Interviewer: The surface in question is a patch of helix and loop on a helix-turn-helix transcriptional regulator from Microbacterium, and a nanobody covers it.

The target is: MTDGTAQIADKTRGVAAEKRLSQETIAATLGISRQAVNARFTGKVPFTAPEILTLAEATDLPVSRFFPERAS

The starting nanobody, numbered sequentially along its chain, is: QVQLQESGGGLVQPGGSLRLSCAASGRTSSNYAMGWFRQAPGKGREFVASINWISGSTDYTDSVKGRFTISRDNAKNTMYLQMNNLKPEDTATYYCARQKLVTPRMRESYVNHWGQGTQVTVSS

How do they meet?

Designer: Through the nanobody's CDR3 loop. Its Lys100 lies against target Glu57 and Ala58, and its Leu101 against Leu21 and Ala58. Its Val102 rests on target Ala28 and Thr29, with a backbone hydrogen bond to the latter. Binder Tyr110 covers target Leu21 and hydrogen-bonds to the backbone of Lys19 and Arg20, while binder Asn112 bonds to Asp60 and the Ala58 backbone. All these structures and outcomes are computed predictions, untested by experiment.

Interviewer: Call the best design so far the template. What does the substitution K100A do to it?

Designer: It is predicted to impair binding. Alanine still touches target Glu57 and Ala58, and binder Ser29 gains a hydrogen bond to Glu57, but binder Tyr110 loses its bond to Lys19. The long side chain may help hold the loop in position.

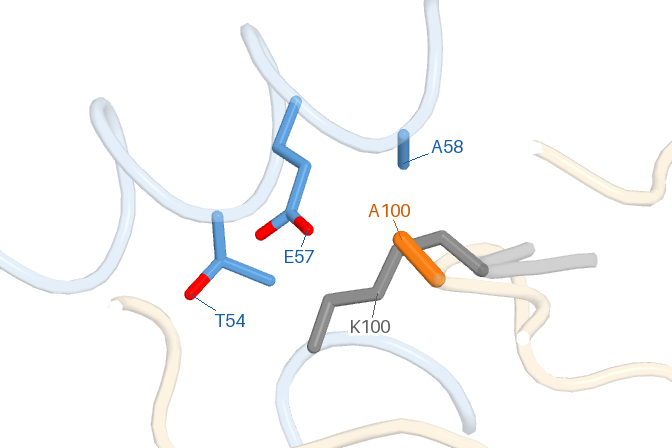
K100A is shown near target Thr54, Glu57 and Ala58, with the old side chain gray, the new one orange and target residues blue. In every panel, a dashed line is a polar contact in that particular model; the text follows the consensus of the predictions, so the two can differ.

Interviewer: What about N112Y?

Designer: That mutant ranks far worse. Asparagine fits against target Asp60, hydrogen-bonding to it and to the Ala58 backbone, whereas tyrosine leaves the nanobody without a reliable placement. The ring is probably too bulky for this polar spot.

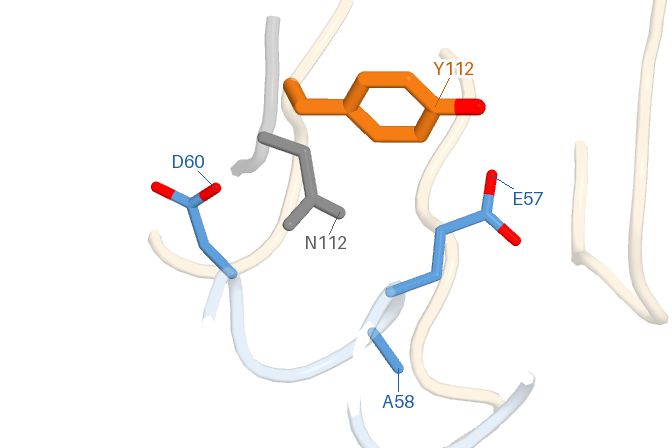
N112Y is shown with target Glu57, Ala58 and Asp60.

Interviewer: And S109D?

Designer: Predicted affinity is higher, so this becomes the template. Serine has no stable partner, but aspartate forms a salt bridge with target Arg20. Binder Lys100 also gains one with target Glu57. Pairing opposite charges at the edge of the site plausibly steadies the whole loop.

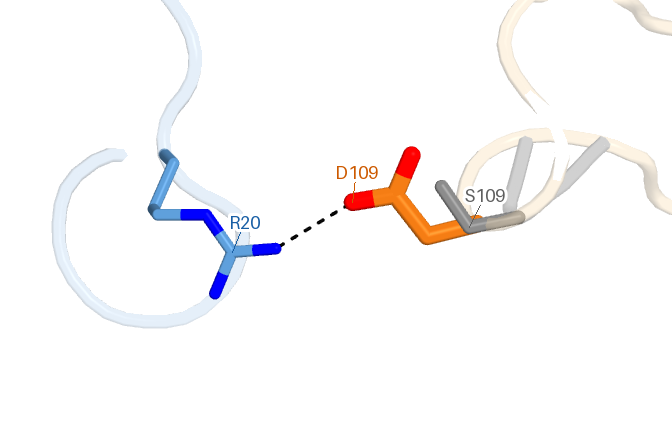
S109D is shown beside target Arg20.

Interviewer: With Asp109 in place, how does Y110G fare?

Designer: It is predicted to diminish binding sharply. Glycine has nothing to lay over target Leu21 and no hydroxyl to offer the Lys19 and Arg20 backbone, and no trustworthy complex emerges. It may also make the loop floppier.

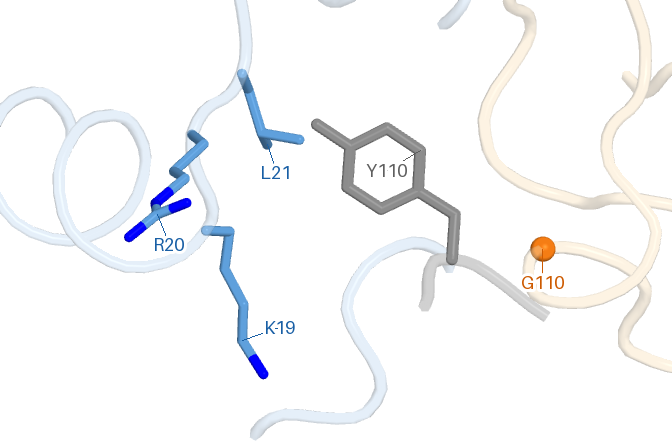
Y110G appears with target Lys19, Arg20 and Leu21.

Interviewer: What happens with L101F?

Designer: Predicted affinity is much lower. Leucine sits between target Leu21 and Ala58; with phenylalanine, the binding arrangement becomes uncertain. Both are hydrophobic, so the likely problem is fitting a larger, flat ring into that space.

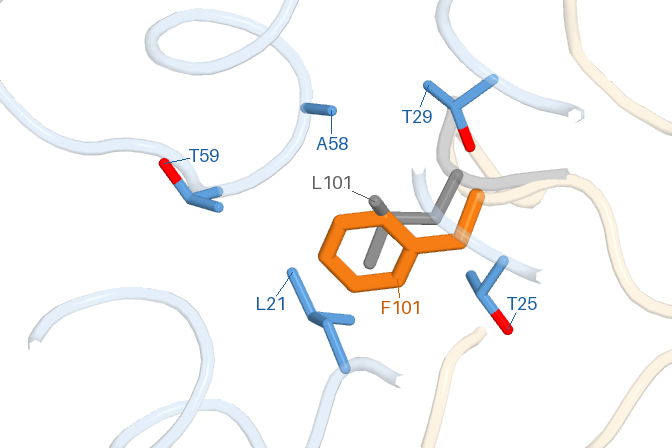
L101F is shown among target Leu21, Thr25, Thr29, Ala58 and Thr59.

Interviewer: How about N112H?

Designer: It ranks far worse than the template, with no dependable structure for the complex. Histidine can form hydrogen bonds, but its ring presumably cannot reproduce the amide's geometry toward target Ala58 and Asp60.

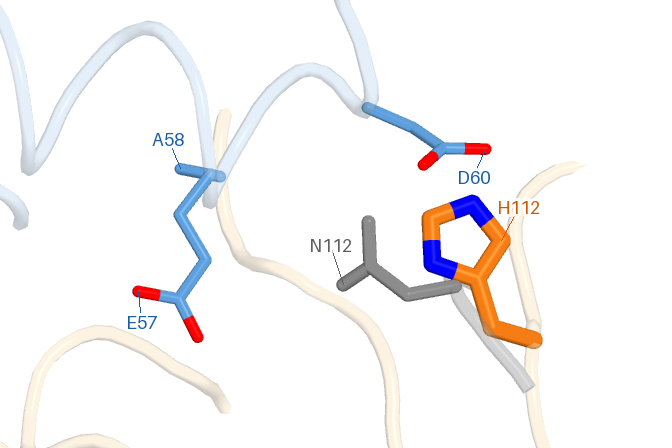
N112H appears beside target Glu57, Ala58 and Asp60.

Interviewer: And N112R?

Designer: Arginine is predicted to impair binding severely. A positive charge near target Asp60 looks attractive, yet no well-defined interaction replaces asparagine's hydrogen bonds. The side chain may simply be too long.

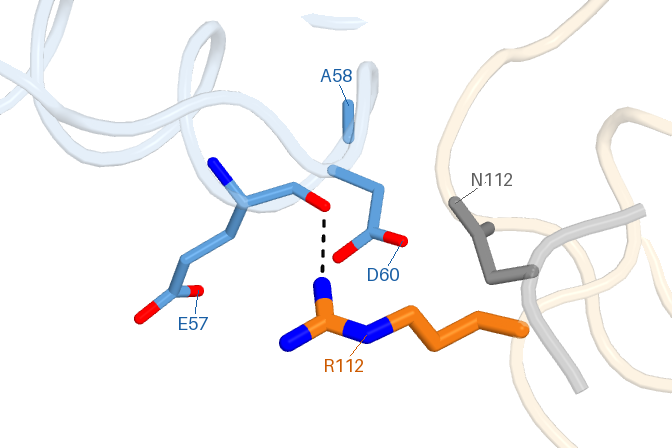
N112R is drawn with target Glu57, Ala58 and Asp60.

Interviewer: What does N112K give?

Designer: Much lower predicted affinity, and an unsettled placement. Lysine is slimmer than arginine but still long, and its charge apparently cannot make up for the short amide's bonds to target Ala58 and Asp60.

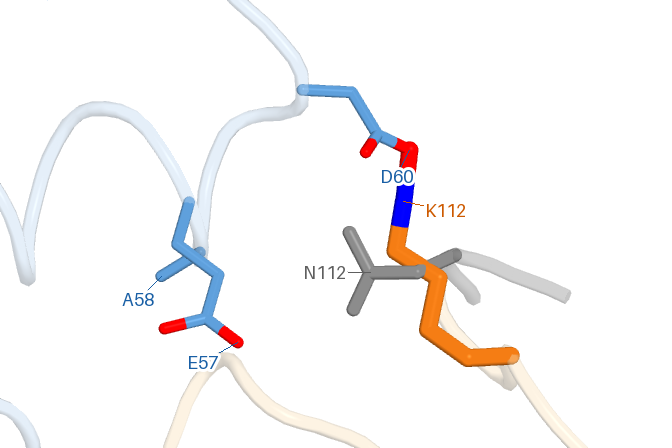
Target Glu57, Ala58 and Asp60 are shown around N112K.

Interviewer: Where does Y110H land?

Designer: It ranks far worse. Histidine only grazes target Lys19 and Leu21, and tyrosine's hydrogen bonds to the backbone are gone. The smaller, more polar ring seems unable to reach as far or cover the leucine as well.

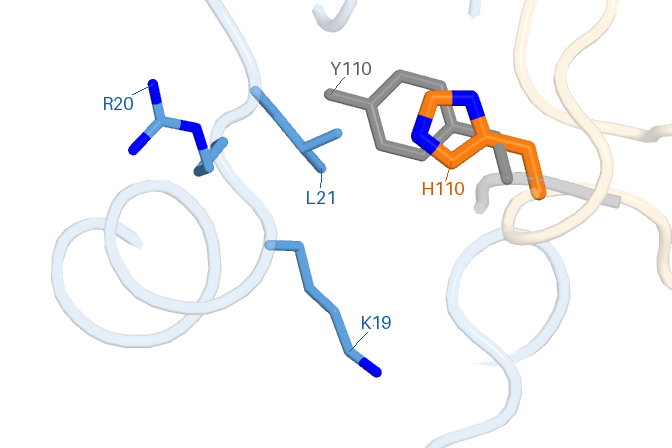
Y110H is shown with target Lys19, Arg20 and Leu21.

Interviewer: What is the effect of K100T?

Designer: It is predicted to diminish binding. Threonine stays against target Glu57 and Ala58 but trades the Glu57 salt bridge for a hydrogen bond. Binder Arg98 picks up a bridge to Glu57, while binder Tyr110 loses its bond to Lys19. As with alanine, a short side chain here may unsettle the rest of the loop.

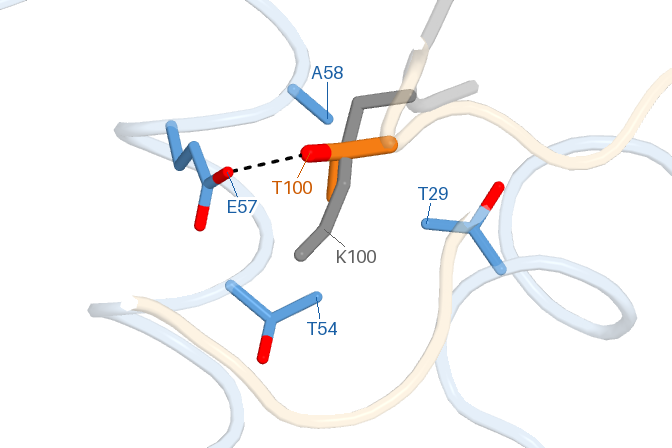
K100T appears with target Thr29, Thr54, Glu57 and Ala58.

Interviewer: And T103L?

Designer: This mutant ranks far worse and cannot be placed with confidence. Threonine only brushes target Thr25, so the contacts don't explain so large a drop.

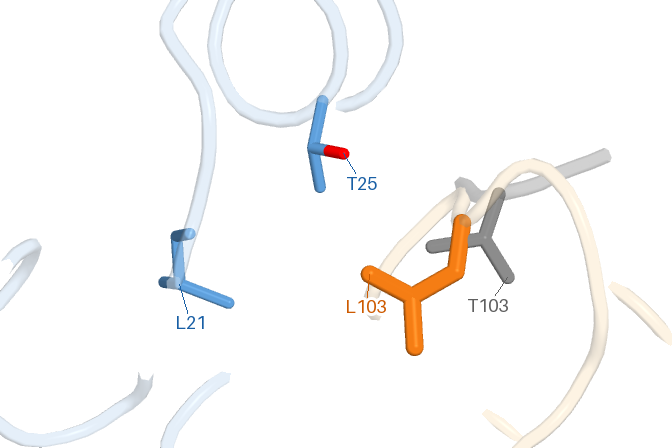
T103L is shown near target Leu21 and Thr25.

Interviewer: How does N112Q compare?

Designer: Its predicted affinity is far lower. Glutamine keeps the amide that asparagine presents to target Ala58 and Asp60, yet no convincing complex results. It is just one methylene longer, which suggests that exact reach matters here.

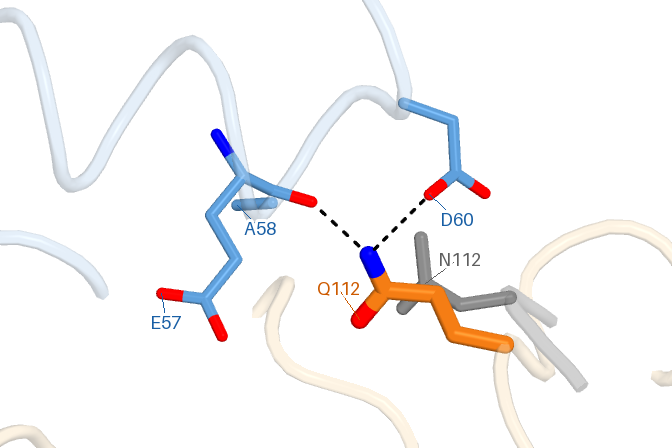
N112Q is shown alongside target Glu57, Ala58 and Asp60.

Interviewer: What about Y110D?

Designer: It is predicted to impair binding greatly, leaving the nanobody's position in doubt. Aspartate lacks both the ring that covers target Leu21 and tyrosine's reach toward the backbone. Any attraction to target Lys19 and Arg20 appears insufficient to compensate.

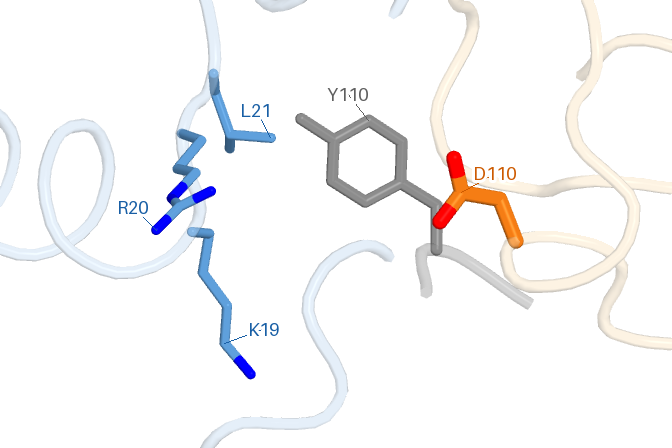
Y110D is drawn beside target Lys19, Arg20 and Leu21.

Interviewer: And Y110F?

Designer: It ranks worse, though less drastically than the other substitutions there. The ring still lies on target Leu21, and binder Leu101 gains contact with target Thr59, but the hydrogen bonds to Lys19 and Arg20 disappear with the hydroxyl. That implies ring and hydroxyl each contribute.

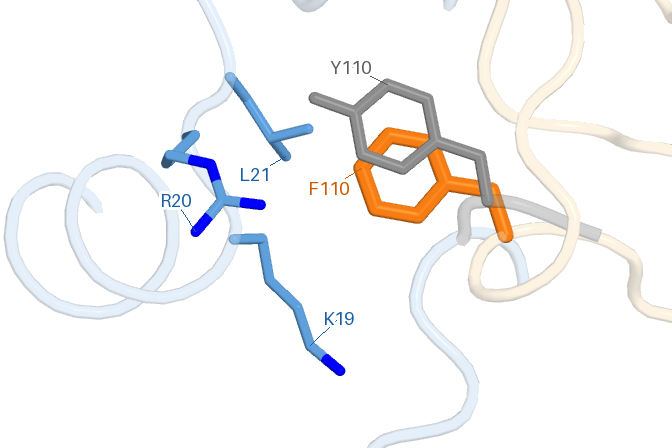
Target Lys19, Arg20 and Leu21 are shown around Y110F.

Interviewer: What comes of L101T?

Designer: Predicted affinity is much lower, with no clear binding arrangement. Threonine is shorter and more polar than leucine, so it probably underfills the space between target Leu21 and Ala58. Taken with phenylalanine, this points to a need for both hydrophobicity and shape.

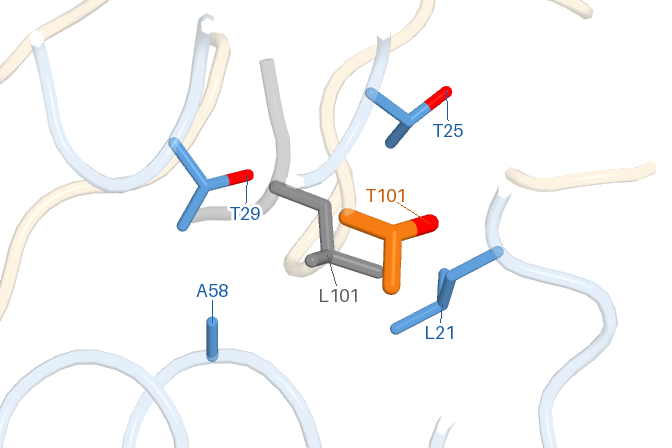
L101T appears among target Leu21, Thr25, Thr29 and Ala58.

Interviewer: How does K100R do?

Designer: It is predicted to improve binding, and it joins S109D in the template. Like lysine, arginine lies along target Glu57 and Ala58 and forms a salt bridge with Glu57. The unchanged contacts don't account for the gain, though the broader guanidinium group may pair better with the carboxylate.

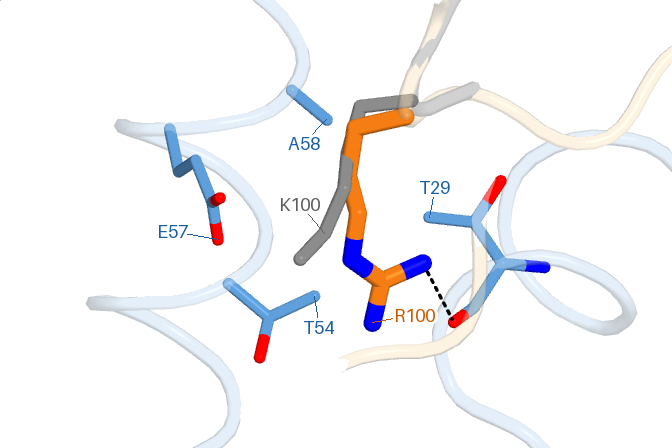
K100R is shown with target Thr29, Thr54, Glu57 and Ala58.

Interviewer: And V102L?

Designer: This substitution is predicted to boost binding and is kept. Leucine retains valine's contacts with target Ala28 and Thr29, including the backbone hydrogen bond. No new partner appears, so a snugger fit of the longer side chain against the helix is only an inference.

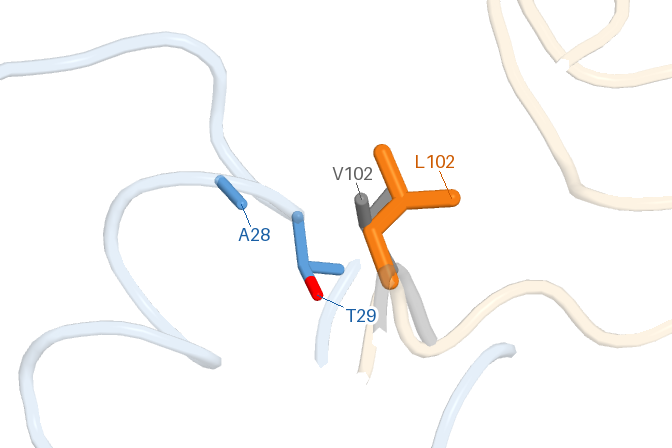
V102L is shown beside target Ala28 and Thr29.

Interviewer: Which design is best overall?

Designer: K100R+V102L+S109D, which ranks far better than the starting nanobody and has a confidently predicted interface. In that complex, binder Arg100 also hydrogen-bonds to the backbone of target Thr29, and binder Asn112 to that of Glu57. The salt bridge from binder Asp109 is not among its steady contacts, so that pairing is less certain.

Its sequence is: QVQLQESGGGLVQPGGSLRLSCAASGRTSSNYAMGWFRQAPGKGREFVASINWISGSTDYTDSVKGRFTISRDNAKNTMYLQMNNLKPEDTATYYCARQRLLTPRMREDYVNHWGQGTQVTVSS

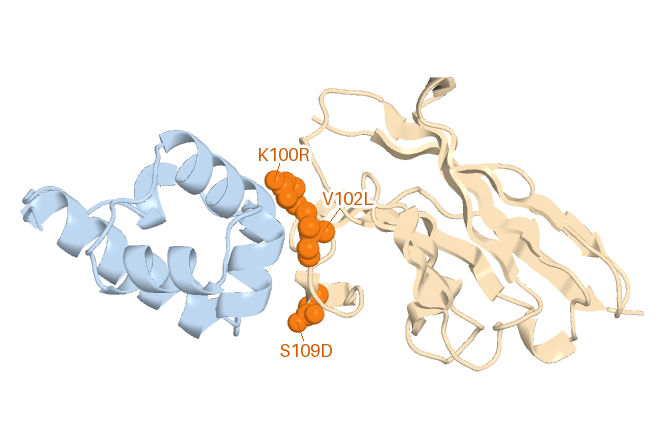
The whole complex shows the target in pale blue and the binder in pale orange, with the K100R+V102L+S109D side chains as orange spheres.

Interviewer: So what does this target want from a binder?

Designer: The predictions favor a CDR3 with an aliphatic center and precisely placed polar groups around it. At binder position 101 they favor leucine, between target Leu21 and Ala58, and at 102 leucine over valine, against Ala28 and Thr29. Position 110 does best with tyrosine, offering its ring to target Leu21 and its hydroxyl to the nearby backbone. Position 112 calls for asparagine's short amide toward target Ala58 and Asp60. A long, positive side chain at 100, preferably arginine, suits target Glu57, and aspartate is favored at 109, near target Arg20.

They disfavor shortening 100, putting phenylalanine or threonine at 101, placing leucine at 103, stripping the ring or hydroxyl from 110, and enlarging 112, even with a complementary charge.